Researcher: The target is the pentacotripeptide-repeat region of a PRORP domain-containing protein from Mesangiospermae, and the binder is a 65-residue minibinder.

Target sequence: MKVCVKLRRYVAVESLFSWFRESGGSPTVVMYTTVIHNRCRDGRHREALALAWEMEQNTSCLLDLPAYRVLVKLCVALHDPERGLRYLARMKEAGFVPTSDMYGELSEATQQRGGWPSAGS

Starting binder sequence: SDEDESEDDREFDRYVERHIRRVLRRMRRGRRPASRQEILFAAGLLNILGALSDRELRRIRRRLQ

Here is the predicted structure of the unmutated complex.
């Protein structure tokens, strides 16, 4: 079944990442982003956030466009659009152009939290 | 929605595969060789994605011993 295959894939990625770190490897942004993405797909959004925080503490990790996309989607899933907007601002400062999908997802999440006063109009 | 996430997942998998193949090309070229751990991580991810066979992964693991 497709669900069982995806669960084995998520476990395999986690095991590979754990092995890499235990063997003395210093994770790259791609490695972090891959595991964060898979944790999000597995529905483990709090664990994805914890790893995102770890990635951000790693001064050797320069976030790229796919990393920002994963982080914004994570913020939407966590119902935390303020954090997502901060990631958007950071990606623009780094020279990346946010997509319309990213803006749309954050705008929708903001309305669900009741964040913007214009929703009352 | 679910369909948009599925397309994002496919695009993300292509991004990961491109990066991993770039790491493996660095090993071949030798200018700034990838570490043993980086090569094994890259090969492991390609194997998980179905882009590298179990046989090829075992060959890489033996070569790095």
């Amino acid at each position: 079944m497709k669900v069982c295959v995806k669960l084995r894939r998520y476990v395999a990625v986690e095991s590979l990442f754990s092995w890499f770190r235990e063997s003395g490897g210093s994770p790259t942004v791609v490695m972090y982003t891959t595991v964060i993405h898979n944790r999000c797909r597995d529905g483990r959004h709090r664990e994805a956030l914890a790893l995102a925080w770890e990635m951000e503490q790693n001064t050797s990790c320069l976030l790229d466009l796919p990393a920002y996309r994963v982080l914004v989607k994570l913020c939407v899933a966590l119902h935390d659009p303020e954090r997502g907007l901060r990631y958007l601002a950071r990606m623009k400062e780094a020279g990346f152009v946010p997509t319309s999908d990213m803006y749309g997802e954050l705008s929708e999440a903001t309305q669900q939290r009741g964040g913007w006063p214009s929703a009352g109009s | 929605s679910d369909e948009d996430e599925s397309e994002d997942d496919r695009e993300f998998d292509r991004y990961v595969e491109r990066h991993i193949r770039r790491v493996l090309r660095r090993m071949r070229r030798g200018r700034r060789p990838a570490s043993r751990q980086e090569i094994l991580f890259a090969a492991g991810l390609l194997n998980i994605l179905g882009a590298l066979s179990d046989r090829e992964l075992r060959r890489i693991r033996r070569r790095l011993q």

Every structure and every verdict here comes from computation, and no binding has been measured. The first mutant carries I48F on helix 2 of the binder. How does it fare against the starting design?

Modeller: It is predicted to weaken binding severely, so the starting design remains the incumbent. Ile48 lies against the target's Arg9, Ala12 and Val13. The model does not place Phe48 with any confidence, so its contacts can't be read. A plausible reason is size: a bulky ring may not fit where a branched aliphatic side chain does.

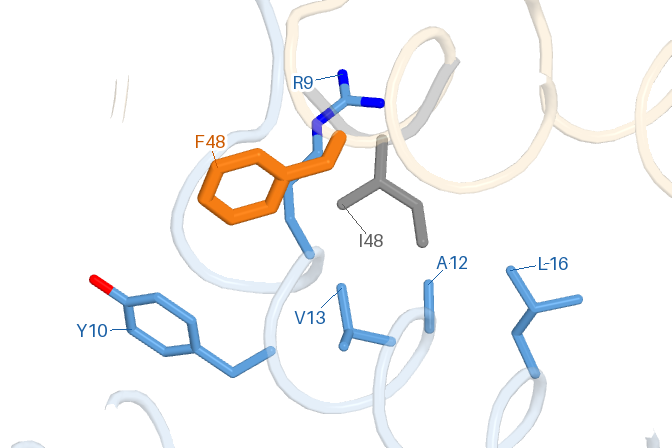
I48F in close-up, with the old side chain gray, the new one orange and target residues Arg9, Tyr10, Ala12, Val13 and Leu16 blue. These views use one predicted model apiece and draw its polar contacts as dashes; the text follows the consensus of the predictions, so the two can differ.

Researcher: Next is L40E, also on helix 2. Leu40 touches the target's Trp19. What happens when it becomes an acid?

Modeller: The modelled interface improves, and the L40E mutant becomes the incumbent. Glu40 still rests against Trp19, so the listed contact is the same before and after. The contacts therefore don't explain the gain. They show only that a charged side chain can keep this aromatic neighbour.

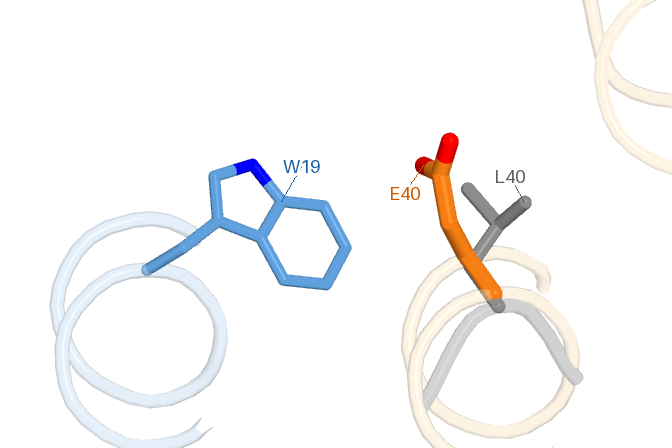
L40E in close-up, with the target's Trp19.

Researcher: On helix 1, S6D replaces a small polar residue that has no steady contact with the target. Does the acid change anything?

Modeller: Yes, this mutant comes out ahead in the prediction and is the new incumbent, now carrying L40E and S6D. Asp6 forms salt bridges with the target's Lys2 and Lys6, where Ser6 had nothing. Binder residue Glu5 also comes to rest on Arg41, while Ile48 loses its touch on Arg9. The likely reason is charge: an acid suits a patch with two lysines.

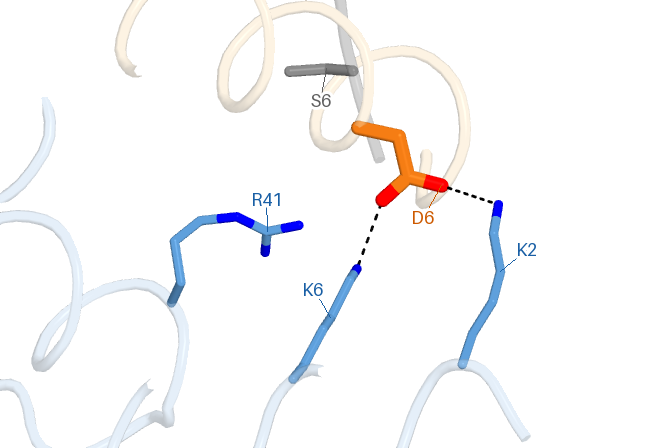
S6D in close-up, with target residues Lys2, Lys6 and Arg41.

Researcher: Q37K is on helix 2. Gln37 lies against Trp19 and Phe20 of the target, and its side chain hydrogen-bonds to the backbone of Ser23. Can lysine do the same job?

Modeller: It scores below the incumbent, which stays in place. Lys37 keeps the hydrogen bond to Ser23's backbone and the contact with Phe20, but it no longer touches Trp19. Elsewhere, Asp6 loses its salt bridge with Lys2. The lost aromatic contact may account for the drop, since the hydrogen bond survives.

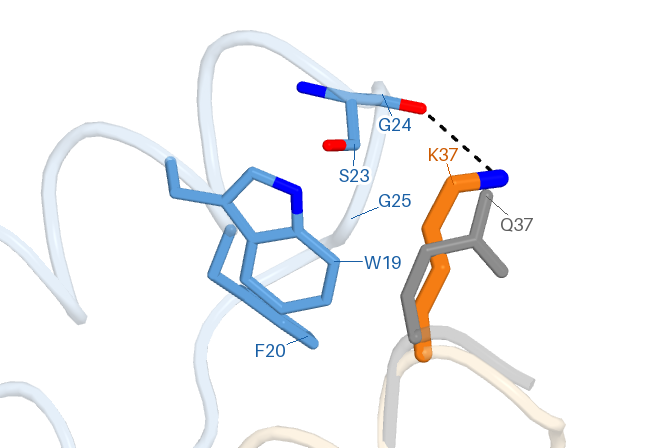
Q37K in close-up, with target residues Trp19, Phe20, Ser23, Gly24 and Gly25.

Researcher: E40D keeps the negative charge at position 40 but shortens the side chain. Is the charge enough?

Modeller: No, the mutant is inferior by the score, and by a wide margin. The incumbent keeps Glu40. Asp40 still touches Trp19, though the neighbouring binder residue Glu38 loses its contact with Phe20. Because the charge is unchanged, the shorter reach is the likelier problem.

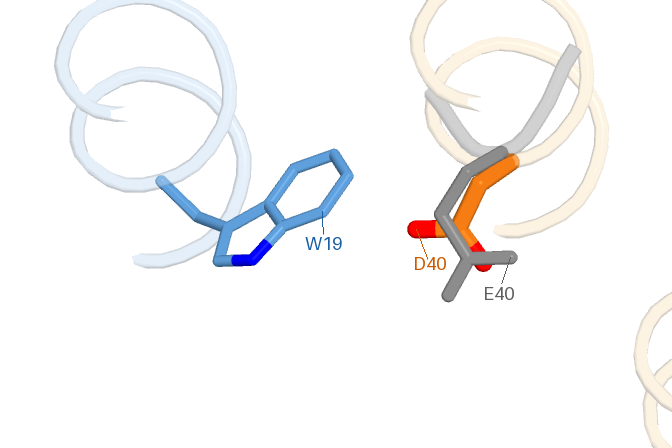
E40D in close-up, with the target's Trp19.

Researcher: L45M exchanges one hydrophobic residue for another on helix 2. In the incumbent, Leu45 sits against the target's Thr34. Where does methionine go?

Modeller: The substitution is predicted to weaken binding, and the incumbent holds. Met45 leaves Thr34 and lies against Val13 and Leu16 instead, while Ile20 on helix 1 loses Val30. Those new hydrophobic contacts look favorable on paper, so the contact list doesn't account for the result.

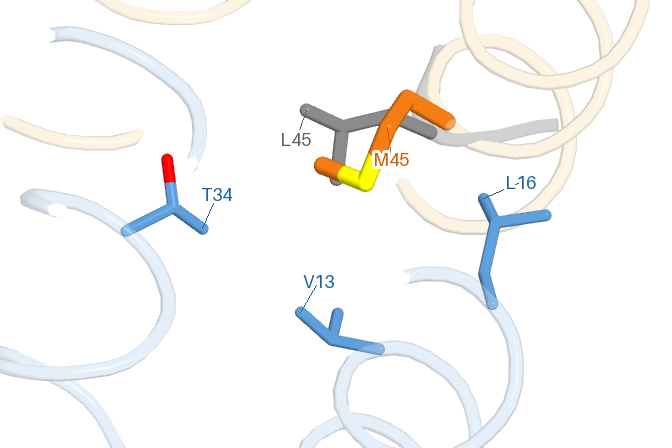
L45M in close-up, with target residues Val13, Leu16 and Thr34.

Researcher: Now three substitutions together: D9E on helix 1, with Q37L and G44R on helix 2. Asp9 pairs with the target's Arg41 and hydrogen-bonds to His37, and Gly44 makes only a marginal contact with Leu16. What does the set do?

Modeller: It draws level with the incumbent in the prediction, so nothing is carried forward. Glu9 keeps His37 and forms salt bridges with both Arg9 and Arg41 of the target. Leu37 holds Trp19 and Phe20 but gives up the side-chain hydrogen bond to Ser23's backbone. Arg44 lies on Leu16. Away from the edits, Glu5 loses Arg41 and Asp6 loses Lys6. These gains and losses may offset one another, but the set can't show what each substitution contributes.

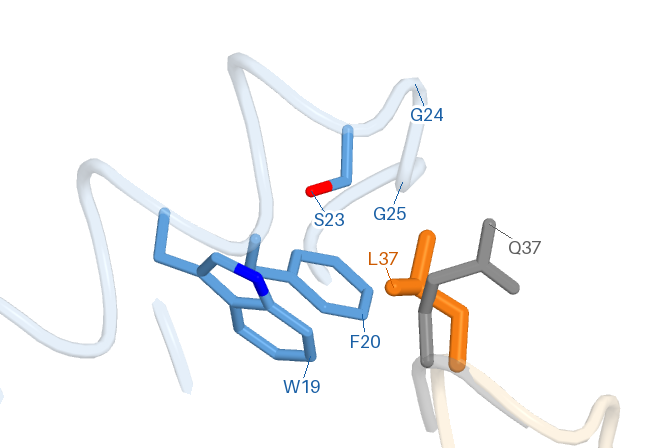
Q37L in close-up, with target residues Trp19, Phe20, Ser23, Gly24 and Gly25.

Researcher: Another triple mutant has H19F on helix 1, plus G44F and L45Y on helix 2. His19 touches the target's Val30. Do three aromatics help?

Modeller: The modelled interface deteriorates sharply, and the incumbent is unchanged. Phe19 still meets Val30 and Phe44 reaches Leu16, but Tyr45 trades Thr34 for Val13. Other contacts slip too: Asp9 no longer rests on Arg41, Ile20 loses Val30 and Phe41 loses Phe17. So much added bulk may disturb the fit, though no single substitution can be blamed.

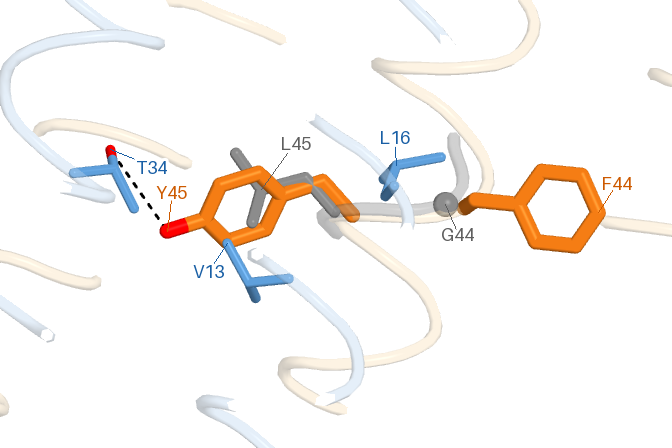
L45Y and G44F in close-up, with target residues Val13, Leu16 and Thr34.

Researcher: D6W returns to position 6, where the incumbent has the acid that pairs with Lys2 and Lys6. Can a large aromatic replace it?

Modeller: It falls behind in the prediction, and Asp6 stays. Trp6 lies against Lys6 but has no charge to form either salt bridge. Phe12 also loses its contact with the target's Val70. Together with the gain from S6D, this suggests that negative charge is what the position rewards.

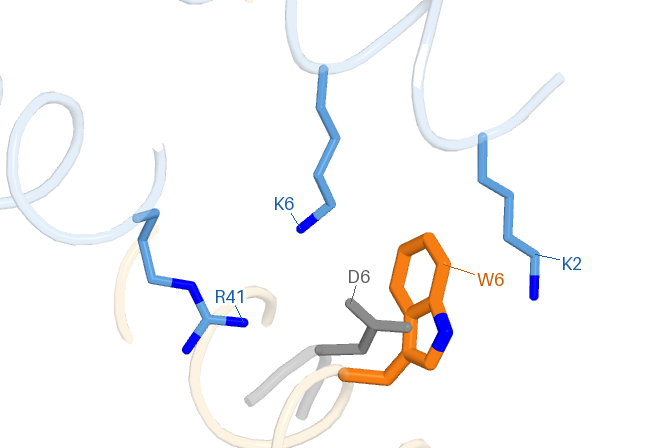
D6W in close-up, with target residues Lys2, Lys6 and Arg41.

Researcher: Beside it, E5R reverses a charge. Glu5 forms a salt bridge with the target's Arg41. What does arginine do there?

Modeller: The score barely moves, and the incumbent is kept. Arg5 still lies along Arg41, but the salt bridge is gone and two like charges sit close together. That would normally look unfavorable, so the flat result suggests the model gives this pairing little weight.

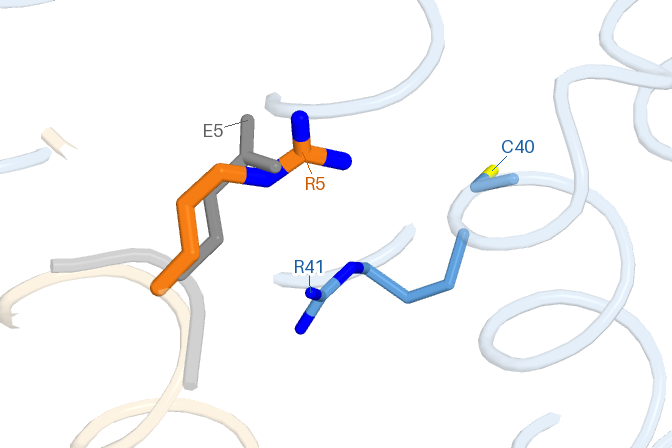
E5R in close-up, with target residues Cys40 and Arg41.

Researcher: Here is D9E again with G44R, this time alongside I20M on helix 1. Ile20 touches the target's Val30, and Gln37 is left alone. How does this combination do?

Modeller: This mutant is superior by the score and becomes the incumbent, with all three substitutions carried forward. Glu9 bridges Arg9 and Arg41 and keeps His37, Met20 stays on Val30, and Arg44 lies on Leu16. Ile48 and Leu49 both gain contact with Arg9. Against that, Asp6 loses both lysine salt bridges and Phe41 loses Phe17. The wider contact around Arg9 may contribute, but the gain belongs to the set.

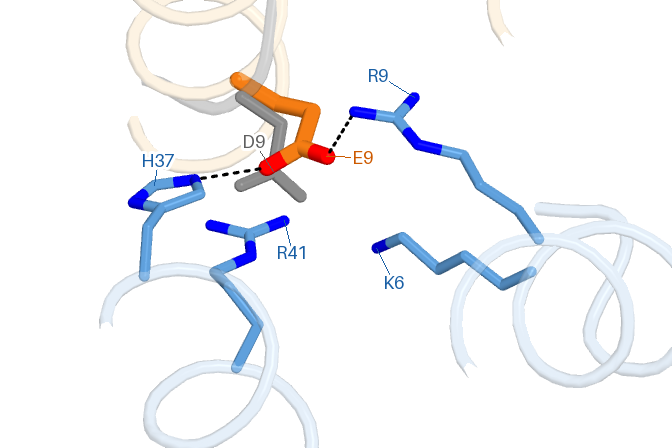
D9E in close-up, with target residues Lys6, Arg9, His37 and Arg41.

Researcher: D8E lengthens an acid on helix 1. In the incumbent, Asp8 pairs with the target's Arg69. Does the extra reach matter?

Modeller: Not noticeably: the prediction puts it on a par with the incumbent, which stays. Glu8 holds Arg69 and adds a salt bridge with Lys73. Either acid seems to serve here, and the second pairing brings no clear predicted benefit.

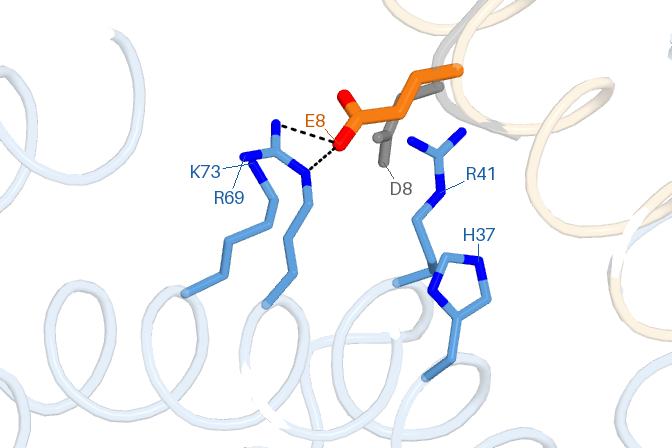
D8E in close-up, with target residues His37, Arg41, Arg69 and Lys73.

Researcher: The next mutant combines Y15L on helix 1 with Q37R and F41M on helix 2. Tyr15 touches Val30, Asp64 and Pro66 of the target and hydrogen-bonds to Asp64. Phe41 sits among Leu16, Phe20 and Met31. What is the verdict?

Modeller: It scores far below the incumbent, which is retained. Leu15 keeps only Pro66 and can't make the hydrogen bond. Arg37 loses Trp19 while holding Phe20 and Ser23's backbone. Met41 keeps all three of its neighbours. The losses at 15 and 37 are plausible causes, but the three substitutions aren't separated.

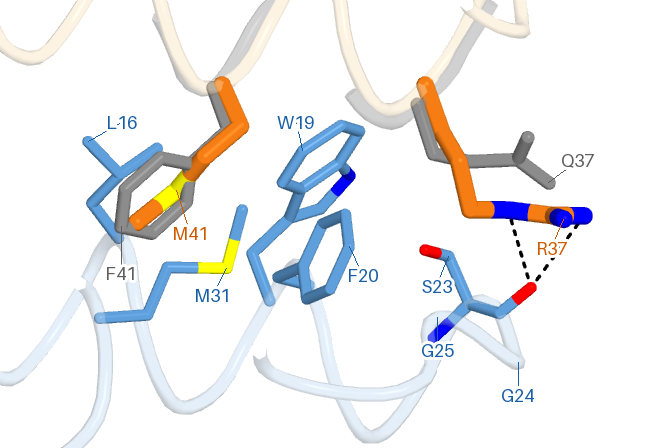
F41M and Q37R in close-up, with target residues Leu16, Trp19, Phe20, Ser23, Gly24, Gly25 and Met31.

Researcher: R44I tests the incumbent's Arg44, which lies against the target's Leu16. Is its charge needed?

Modeller: Apparently not, since the mutant and the incumbent are predicted to be about equal. The incumbent stands. Ile44 makes the same contact with Leu16, which suggests that covering this residue matters more than charge.

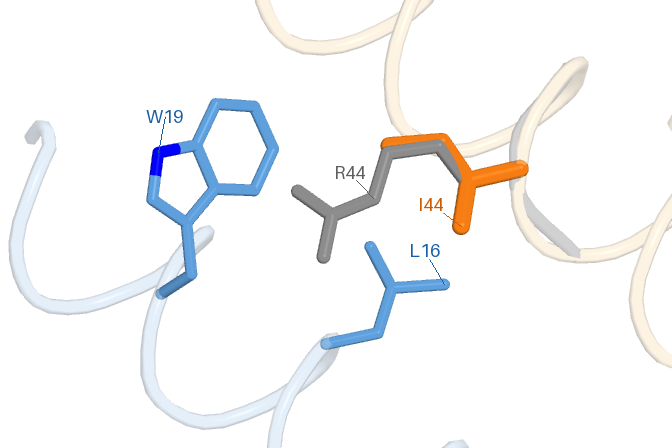
R44I in close-up, with target residues Leu16 and Trp19.

Researcher: F41W puts a larger aromatic among Leu16, Phe20 and Met31. Does the binder gain from it?

Modeller: No, the substitution is predicted to weaken binding, and Phe41 remains. Trp41 keeps all three contacts and adds Phe17, while Glu38 loses Phe20. More contact without a better score hints that the larger ring fits less comfortably, though the contacts don't prove it.

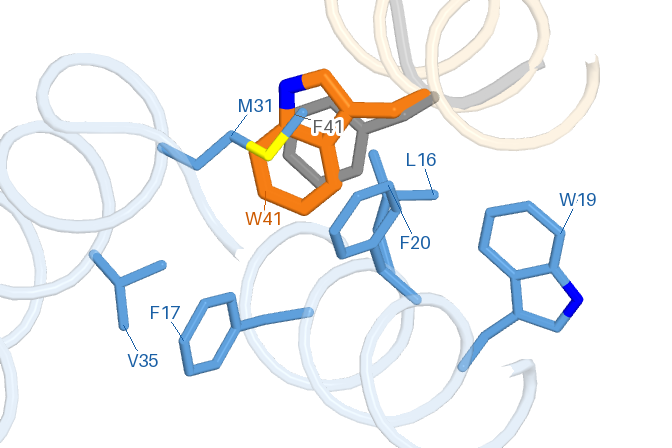
F41W in close-up, with target residues Leu16, Phe17, Trp19, Phe20, Met31 and Val35.

Researcher: D13N removes a charge from helix 1. Asp13 forms a salt bridge with the target's Arg9. What does losing it cost?

Modeller: Very little in the prediction: the two designs rank together, and the incumbent is kept. Asn13 hardly reaches Arg9, and Glu9 loses its own bridge to that arginine. In return, Asp6 regains Lys6, Phe41 regains Phe17, and Ile48's backbone hydrogen-bonds to Arg9. These shifts may compensate.

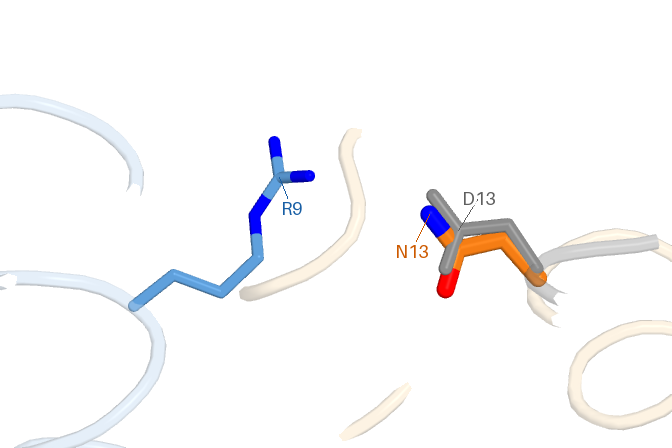
D13N in close-up, with the target's Arg9.

Researcher: E11D shortens another helix 1 acid, one with no steady contact in the incumbent. Does anything change?

Modeller: The score stays essentially where it was, and so does the incumbent. Asp11 has no steady contact either, which fits a neutral result. The one listed change is elsewhere: Glu9 loses its salt bridge with Arg9.

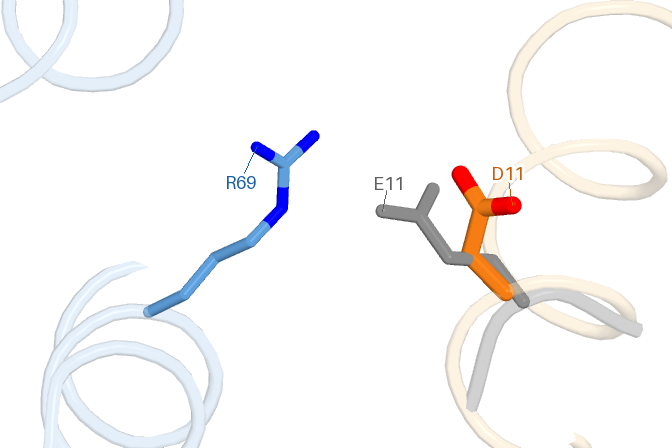
E11D in close-up, with the target's Arg69.

Researcher: E9D undoes one of the substitutions that arrived as a set. Does the incumbent depend on Glu9?

Modeller: Not measurably, as the prediction can't separate the two, and Glu9 stays. Asp9 keeps His37 and Arg41 but gives up the salt bridge with Arg9. That extra pairing therefore seems to add little by itself.

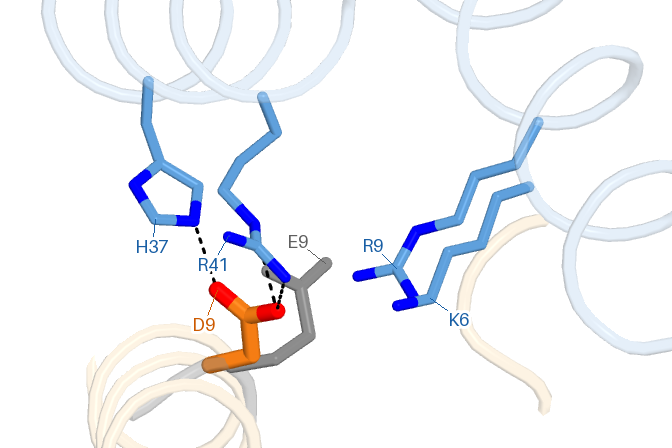
E9D in close-up, with target residues Lys6, Arg9, His37 and Arg41.

Researcher: Which design finishes as the overall best?

Modeller: The incumbent does, with S6D, D9E, I20M, L40E and G44R. It is predicted to be far better than the starting design.

Final binder sequence: SDEDEDEDEREFDRYVERHMRRVLRRMRRGRRPASRQEIEFAARLLNILGALSDRELRRIRRRLQ

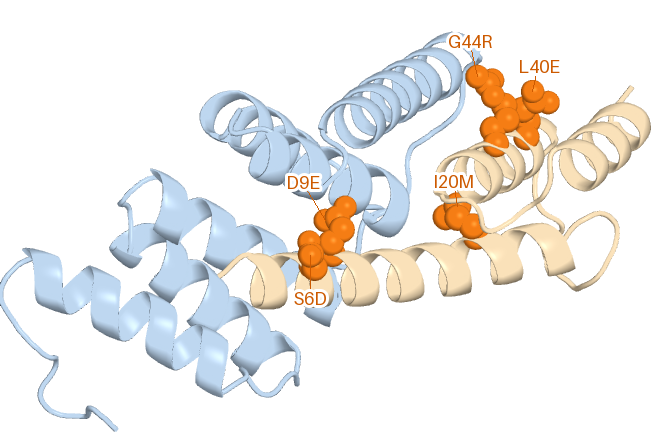
The whole final complex, with the target pale blue, the binder pale orange and the side chains that differ from the start shown as orange spheres.

Researcher: What does this target want from a binder?

Modeller: The predictions favor a helix 2 with closely fitted side chains. Position 48 favors isoleucine over phenylalanine against Arg9, Ala12 and Val13. Position 41 favors phenylalanine over tryptophan among Leu16, Phe20 and Met31, and position 45 favors leucine over methionine. At 37, glutamine beats lysine, pairing contact with Trp19 and Phe20 with a hydrogen bond to Ser23's backbone. Position 40, beside Trp19, wants glutamate specifically: both leucine and the shorter aspartate score lower.

On helix 1, the predictions favor an acid at position 6, near Lys2 and Lys6, over serine or tryptophan. Tyr15 looks worth keeping for its contacts with Val30, Asp64 and Pro66, but its replacement was tested only in a losing set. Other charged positions are forgiving: 5 accepts arginine, 13 accepts asparagine, and 8, 9 and 11 accept either acid.

At 44, arginine and isoleucine do equally well over Leu16. The gain that came with D9E, I20M and G44R can't be assigned to any one of them, so methionine at 20 is promising but unproven. What to avoid is extra bulk at 48 or 41, a shortened acid at 40, and the assumption that every added contact or salt bridge improves the prediction.